# A helical minibinder and its mutants against a gamma-glutamylcyclotransferase family protein

The starting design is a 69-residue minibinder that lays two helices against its target, a gamma-glutamylcyclotransferase family protein from Pseudomonadota.

Target sequence: MHKVFVFGTLKEGFPNFKTNKGIRYRGDFKTKERYPLYLVGERFSPWLVLQSGEGYPVKGQVFEVSDNVLAEMDALERITAVDGYRKVSVPVICLESGDEINVLAYGKPPEMLQSVEVMQELAGEYGLEHAALYRSRSAT

Starting design: GLRERLRRIMLMFRQQVAYATRMLRRRLAEAGSGRERRAALERFRRTIRRMVEAFREAVREALEDARRQ

Structure prediction before any mutation:
Amino acid sequence: MHKVFVFGTLKEGFPNFKTNKGIRYRGDFKTKERYPLYLVGERFSPWLVLQSGEGYPVKGQVFEVSDNVLAEMDALERITAVDGYRKVSVPVICLESGDEINVLAYGKPPEMLQSVEVMQELAGEYGLEHAALYRSRSAT
Amino acid sequence: GLRERLRRIMLMFRQQVAYATRMLRRRLAEAGSGRERRAALERFRRTIRRMVEAFREAVREALEDARRQ
Repeated sequence: MHKVFVFGTLKEGFPNFKTNKGIRYRGDFKTKERYPLYLVGERFSPWLVLQSGEGYPVKGQVFEVSDNVLAEMDALERITAVDGYRKVSVPVICLESGDEINVLAYGKPPEMLQSVEVMQELAGEYGLEHAALYRSRSAT
Repeated sequence: GLRERLRRIMLMFRQQVAYATRMLRRRLAEAGSGRERRAALERFRRTIRRMVEAFREAVREALEDARRQ
């Protein structure tokens, strides 16, 4: 089993949770390091940018996933594509217990910011008000 | 309720515009030509239009949801 940290639309209660086949692990988490978190483009997509030390600790949730589910997530996030997400290991801290664990996360390399419009910098949390702006590619 | 939802939408819009304005100022300070300045202004205008459209939609949805309750 692998632990995956989600901070955006895959969170429980958020637009893409229906595609999240993981089992929720404990309560809420934040990244140990700071990362920029942006709403990007016309769809207001949440991007965790892989430039640690900038931005804020990012709040999110952790899910346990099997090897098969992880492979499906890797494909959905297109981790082998030039314009896809990068799968990285990051330390996160449980907000309830203070325990630190290493988890997988999907982020965007900072050079990809050059080709997109950043609509907002978030202070480490993607909330329901931001999700209200989100438009999936299949939505019209 | 509705009042709190609208307050959050307004705050989010203000934060978006503030961010766009900071980026415009930065790009203008870094611009070395009239072409670069015009590009920065066009990007700013385009971004603001998208923010306004999203804001209007969020307000409309909030009002429609409140009428259903």

On binder helix 1, Met12 rests against the target helix carrying Glu129, His130 and Leu133. Binder Gln15 and Gln16 hydrogen-bond to target Gln120, and binder Tyr19 lies against target Val118 and Glu121.

On helix 2, Thr47, Arg50 and Met51 gather around the target's strand residue Met119, and binder Ala54 meets target Phe44. Binder Arg46, Arg50 and Glu61 form salt bridges with target Glu117, Glu42 and Arg135, respectively, while binder Arg43 hydrogen-bonds to the backbone of target Val116.

All structures and binding outcomes here are computed predictions, not measurements. Each mutant is compared with its parent, the best design up to that point.

## M51Y

Binder Met51, on helix 2, packs against target Met119. Following M51Y, the complex is predicted to be less stable, and Met51 stays. The mutant cannot be placed reliably on the target, so its contacts are unknown. A rigid ring may fit poorly where flexible methionine can adapt.

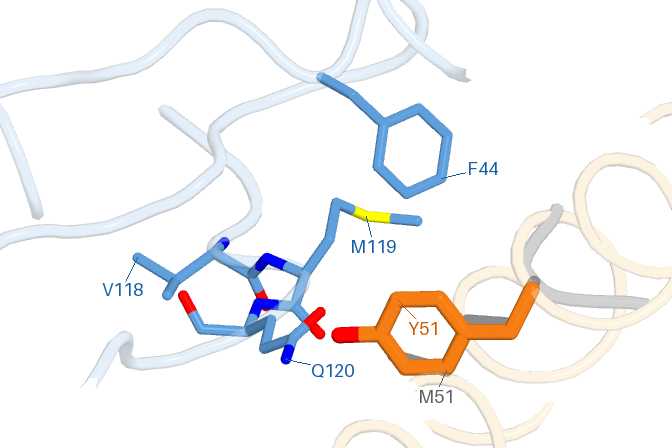
M51Y overlaid on the parent's pose, with the old side chain in gray, the new one in orange, and target Phe44, Val118, Met119 and Gln120 in blue. Throughout, dashed lines are the polar contacts of just the one model drawn; a bond that most other predictions lack is treated as absent in the text.

## R50D

Binder Arg50, on helix 2, touches target Met119 and forms a salt bridge with Glu42. Computed against the parent, R50D is negative for binding and is dropped. No dependable bound arrangement emerges. Aspartate probably loses the long side chain's packing while bringing negative charge toward target Glu42 and Glu117.

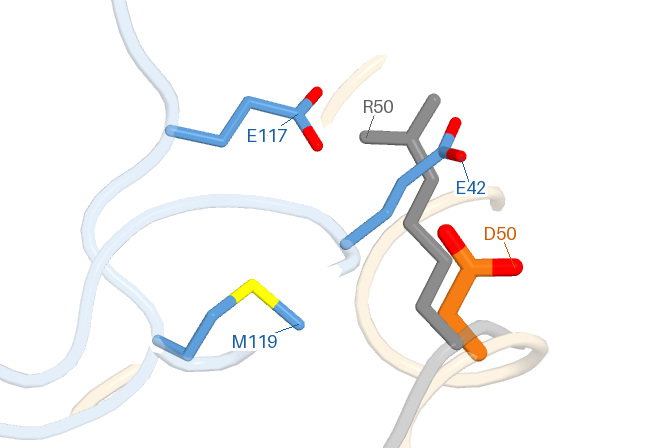
R50D overlaid on the parent's pose, near target Glu42, Glu117 and Met119.

## Q16T

On helix 1, Gln16 both packs against and hydrogen-bonds to target Gln120. Q16T gives a better predicted binder and becomes the parent.

Thr16 keeps the hydrogen bond and packs against target Met119. Binder Arg8 now meets target Leu128 and Glu129, and binder Leu11 also reaches Glu129, while binder Arg43 loses its backbone bond to the target. The shorter side chain may let helix 1 settle closer.

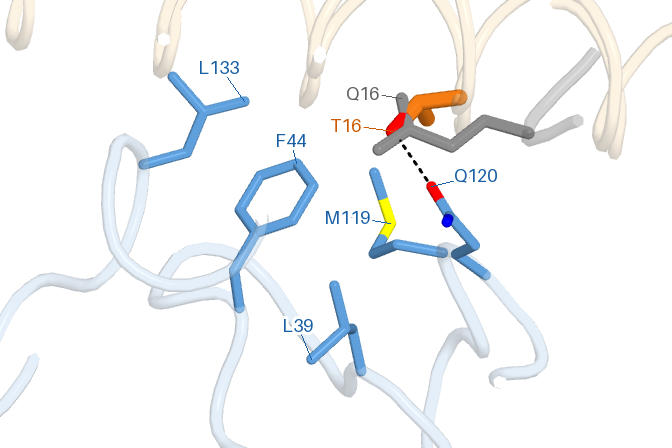
Q16T among target Leu39, Phe44, Met119, Gln120 and Leu133.

## R8L

Binder Arg8, early in helix 1, lies against target Leu128 and Glu129. Following R8L, the modelled complex is more stable, and the mutation is carried forward.

Leu8 touches the same residues. Binder Gln15 gains a hydrogen bond to target His130, while binder Thr16 loses its bond to target Gln120. Arginine formed no salt bridge here, so replacing it may spare the cost of partly burying an unpaired charge.

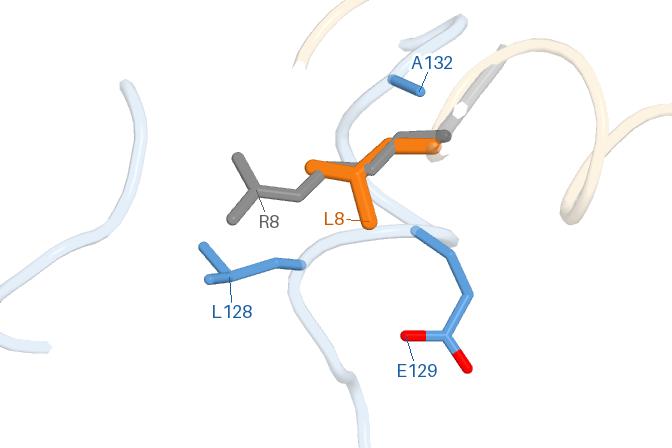
R8L beside target Leu128, Glu129 and Ala132.

## E61Q

Binder Glu61, late in helix 2, pairs with target Arg135. The computed outcome of E61Q is about flat for binding, so Glu61 remains. Gln61 has no lasting contact with the target. The salt bridge seems to add little, as is common for ion pairs that compete with water.

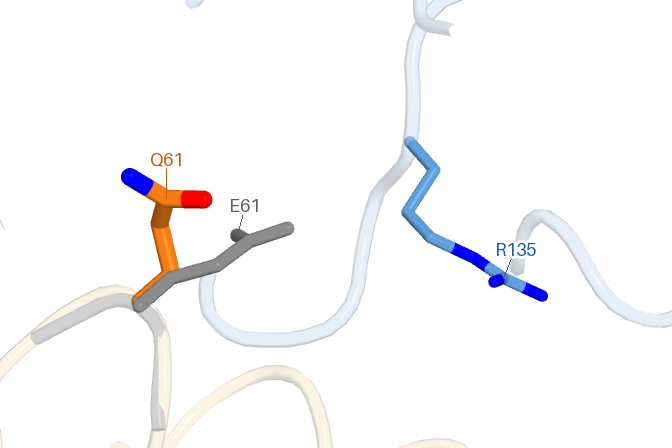
E61Q with target Arg135.

## T47P

Within helix 2, Thr47 hydrogen-bonds to target Glu117 and rests on Met119. T47P gives a far worse predicted binder and is discarded.

Pro47 contacts target Gly41, Glu42 and Met119, and binder Met51 reaches target Phe44. On helix 1, however, Leu8 leaves target Leu128 and Gln15 loses its bond to target His130. Proline lacks the backbone NH that a helix needs, so it may distort helix 2 and shift the whole binder.

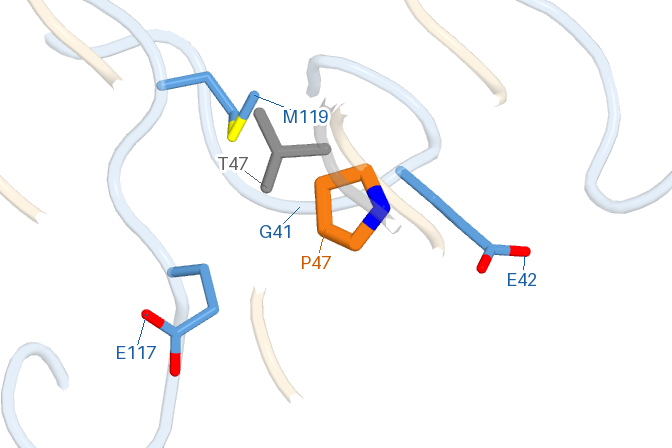
T47P with the parent overlaid on the mutant's pose, near target Gly41, Glu42, Glu117 and Met119.

## M12G

In the parent, Met12 of helix 1 reaches target Leu39, Phe44, Glu129, His130 and Leu133. Following M12G, the complex is predicted to be more stable, and this mutant becomes the parent.

Gly12 only grazes target Gln120, Glu129 and Leu133. Binder Thr16, though, regains its packing against target Met119 and its hydrogen bond to Gln120, and binder Met51 meets target Phe44. Although glycine usually costs helix stability, removing methionine's bulk may let the neighboring residues seat better.

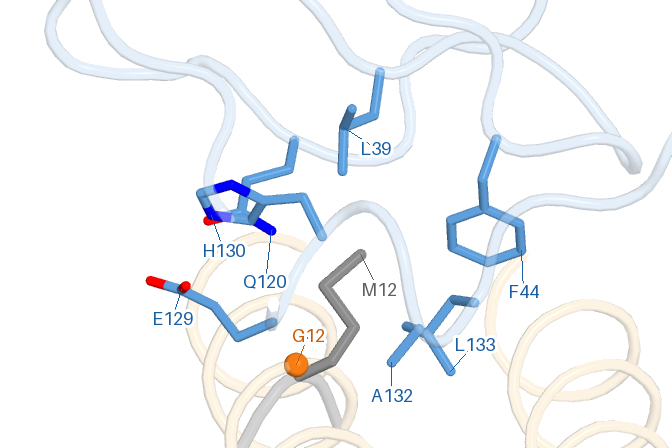
M12G among target residues including Leu39, Phe44, Glu129, His130 and Leu133.

## Q15N

Binder Gln15, on helix 1, hydrogen-bonds to target His130. Computed against the parent, Q15N is negative for binding, and Gln15 is kept.

Asn15 merely brushes target Gln120 and Glu129. Binder Thr16 trades its bond to target Gln120 for packing there and leaves target Met119, which binder Met51 now touches. The shorter amide may sit in the interface without reaching a partner for its polar groups.

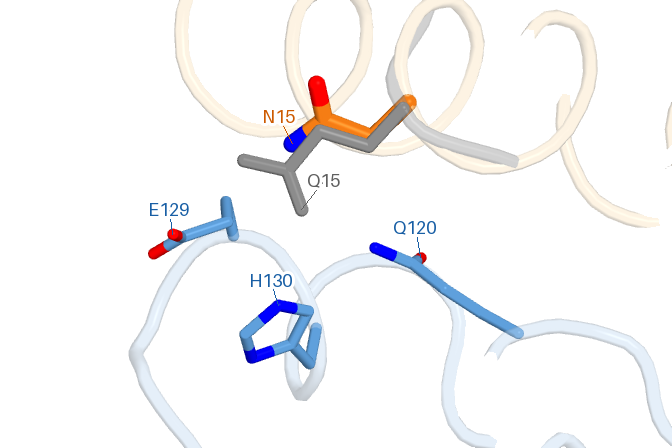
Q15N near target Gln120, Glu129 and His130.

## L8N

Binder Leu8 sits against target Leu128 and Glu129. L8N brings essentially no change in predicted binding, so Leu8 stays. Asn8 keeps the same partners, although binder Thr16 loses its hydrogen bond to target Gln120. This suggests that R8L helps more by removing arginine than by adding a hydrophobic group.

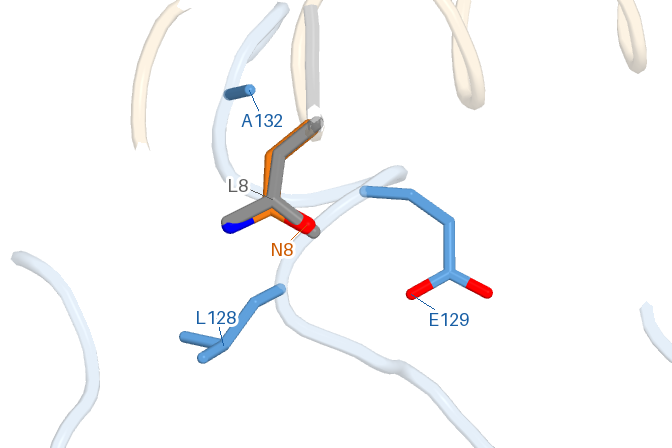
L8N beside target Leu128, Glu129 and Ala132.

## E53A

Binder Glu53, on helix 2, has no persistent partner on the target. Following E53A, the modelled complex is about equally stable, and the parent stands. Ala53 also stays clear of the target, which probably explains the indifference. Binder Gln15 gains a hydrogen bond to target Gln120 without evident benefit.

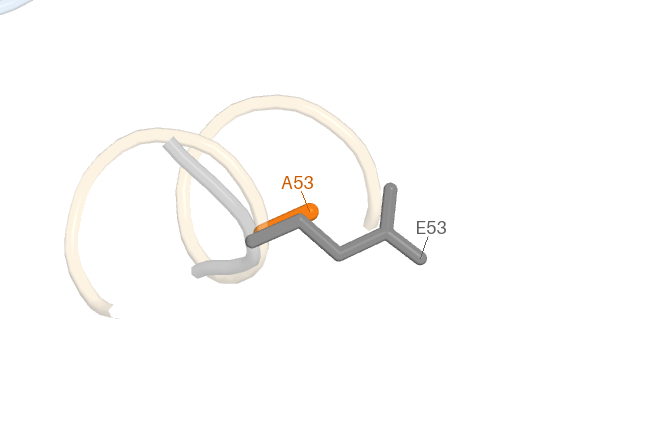
E53A, with no target residue near enough to be drawn.

## Y19I

Binder Tyr19, on helix 1, lies along target Val118, Met119, Gln120 and Glu121. The computed outcome of Y19I is strongly negative for binding, and Tyr19 is retained. The mutant's position on the target is too uncertain to assign contacts. Short, branched isoleucine probably cannot cover this stretch as a flat ring does.

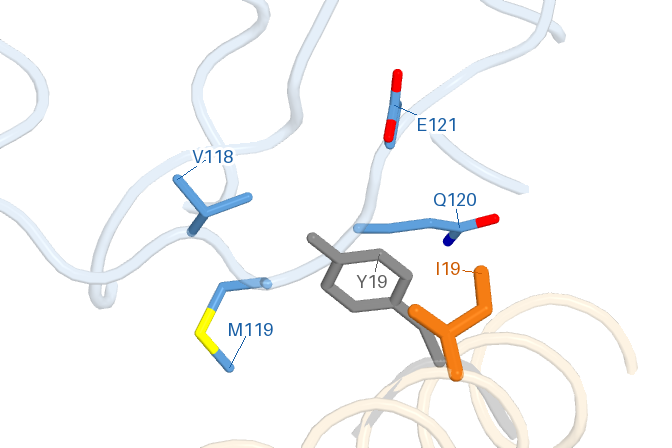
Y19I overlaid on the parent's pose, along target Val118 through Glu121.

## R43E

In the parent, Arg43 of helix 2 only skims target Val116, Glu117 and Val118. R43E gives a worse predicted binder and is not kept. Glu43 holds no steady contact, while binder Met51 picks up target Met119. Repulsion from target Glu117 is a plausible cause, since charges interact without touching.

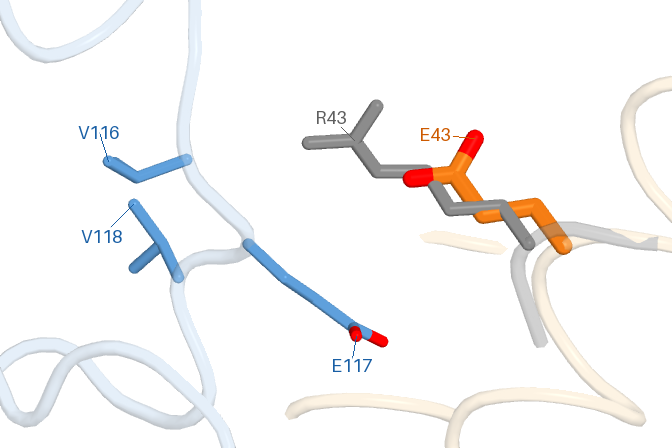
R43E near target Val116, Glu117 and Val118.

## R50W

Binder Arg50 now lies against target Glu42 and Glu117, forming a salt bridge with the latter. Following R50W, the complex is predicted to be more stable, and the mutant becomes the parent.

Trp50 spreads across target Gly41, Glu42, Glu117 and Met119. Binder Tyr19 gains a hydrogen bond to target Glu121, and binder Arg27 pairs with target Glu117. Binder Thr47 switches from hydrogen bonding to packing at that glutamate, and binder Thr16 loses target Met119 and its bond to Gln120. The broad indole probably spans the neighboring target loops well. Read alongside R50D, this suggests that coverage matters more here than positive charge.

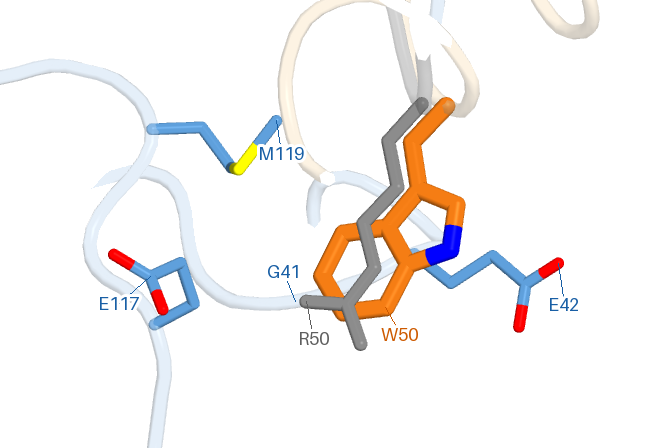
R50W with target Gly41, Glu42, Glu117 and Met119.

## Y19F

Binder Tyr19 covers target Val118 through Glu121 and now hydrogen-bonds to Glu121. Computed against the parent, Y19F is roughly flat for binding, so tyrosine stays.

Phe19 keeps the packing without that bond. Binder Gln15 adds a backbone hydrogen bond with target Gln120, and binder Met51 touches target Met119. Together with Y19I, this points to the ring as the important feature and the hydroxyl as optional.

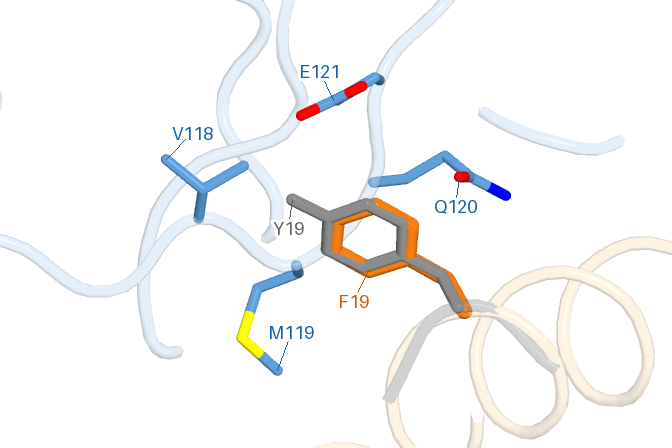
Y19F along target Val118, Met119, Gln120 and Glu121.

## Q15L

Binder Gln15 hydrogen-bonds to target Gln120 and His130. Q15L makes no clear difference to predicted binding and is not carried forward.

Leu15 has only a backbone hydrogen bond with target Gln120, and binder Met51 gains contact with target Met119. Glutamine's side-chain bonds thus appear dispensable. Leucine may fare better than asparagine because it leaves no polar group unsatisfied, although the two mutants have different parents.

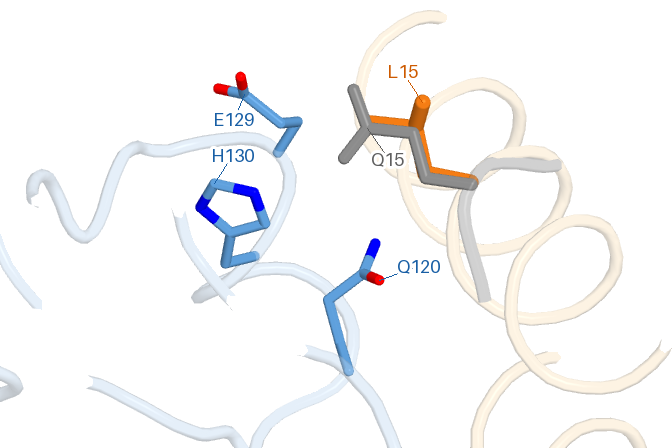
Q15L near target Gln120, Glu129 and His130.

## L8W

Binder Leu8 still rests on target Leu128 and Glu129. Following L8W, the modelled complex is about as stable as before, and Leu8 remains. Trp8 meets the same residues and finds no new partner, suggesting an open edge that accepts bulk without rewarding it.

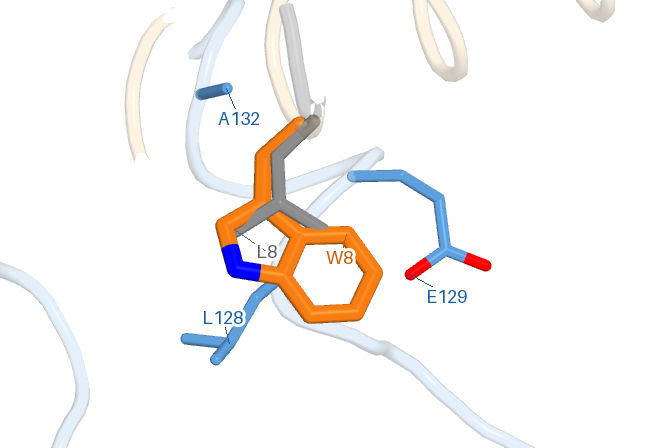
L8W beside target Leu128, Glu129 and Ala132.

## R8L, M12G, Q16T and R50W together

The best design of the series carries these four mutations and ranks far above the start in predicted binding, with a confidently modelled interface.

Final design: GLRERLRLIMLGFRQTVAYATRMLRRRLAEAGSGRERRAALERFRRTIRWMVEAFREAVREALEDARRQ

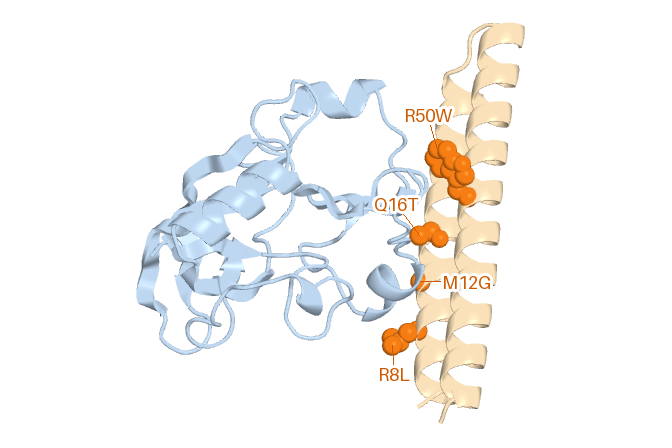
The final complex, with the target in pale blue, the binder in pale orange, and the side chains that differ from the start as orange spheres.

## What this target wants from a binder

The predictions favor broad coverage of the target stretch from Glu117 to Glu121. An aromatic ring at binder position 19, either tyrosine or phenylalanine, lies along it, and tryptophan at 50 links it to the target's Gly41 and Glu42. Smaller residues are preferred on helix 1 at positions 12 and 16, where glycine outranks methionine and threonine outranks glutamine. On helix 2, Thr47 rests on target Met119, and Met51 on target Phe44. Binder Arg27, Arg43 and Arg46 supply positive charge around target Glu117.

Other binder positions are more permissive. Leucine, asparagine and tryptophan rank alike at 8, as do glutamine and leucine at 15, and neutralizing either Glu53 or Glu61 changes little.

The predictions disfavor acidic residues at binder positions 43 and 50, which face target glutamates, along with arginine at 8, asparagine at 15 and tyrosine at 51. The largest predicted losses come from replacing the ring at 19 with isoleucine and from putting proline into helix 2 at 47.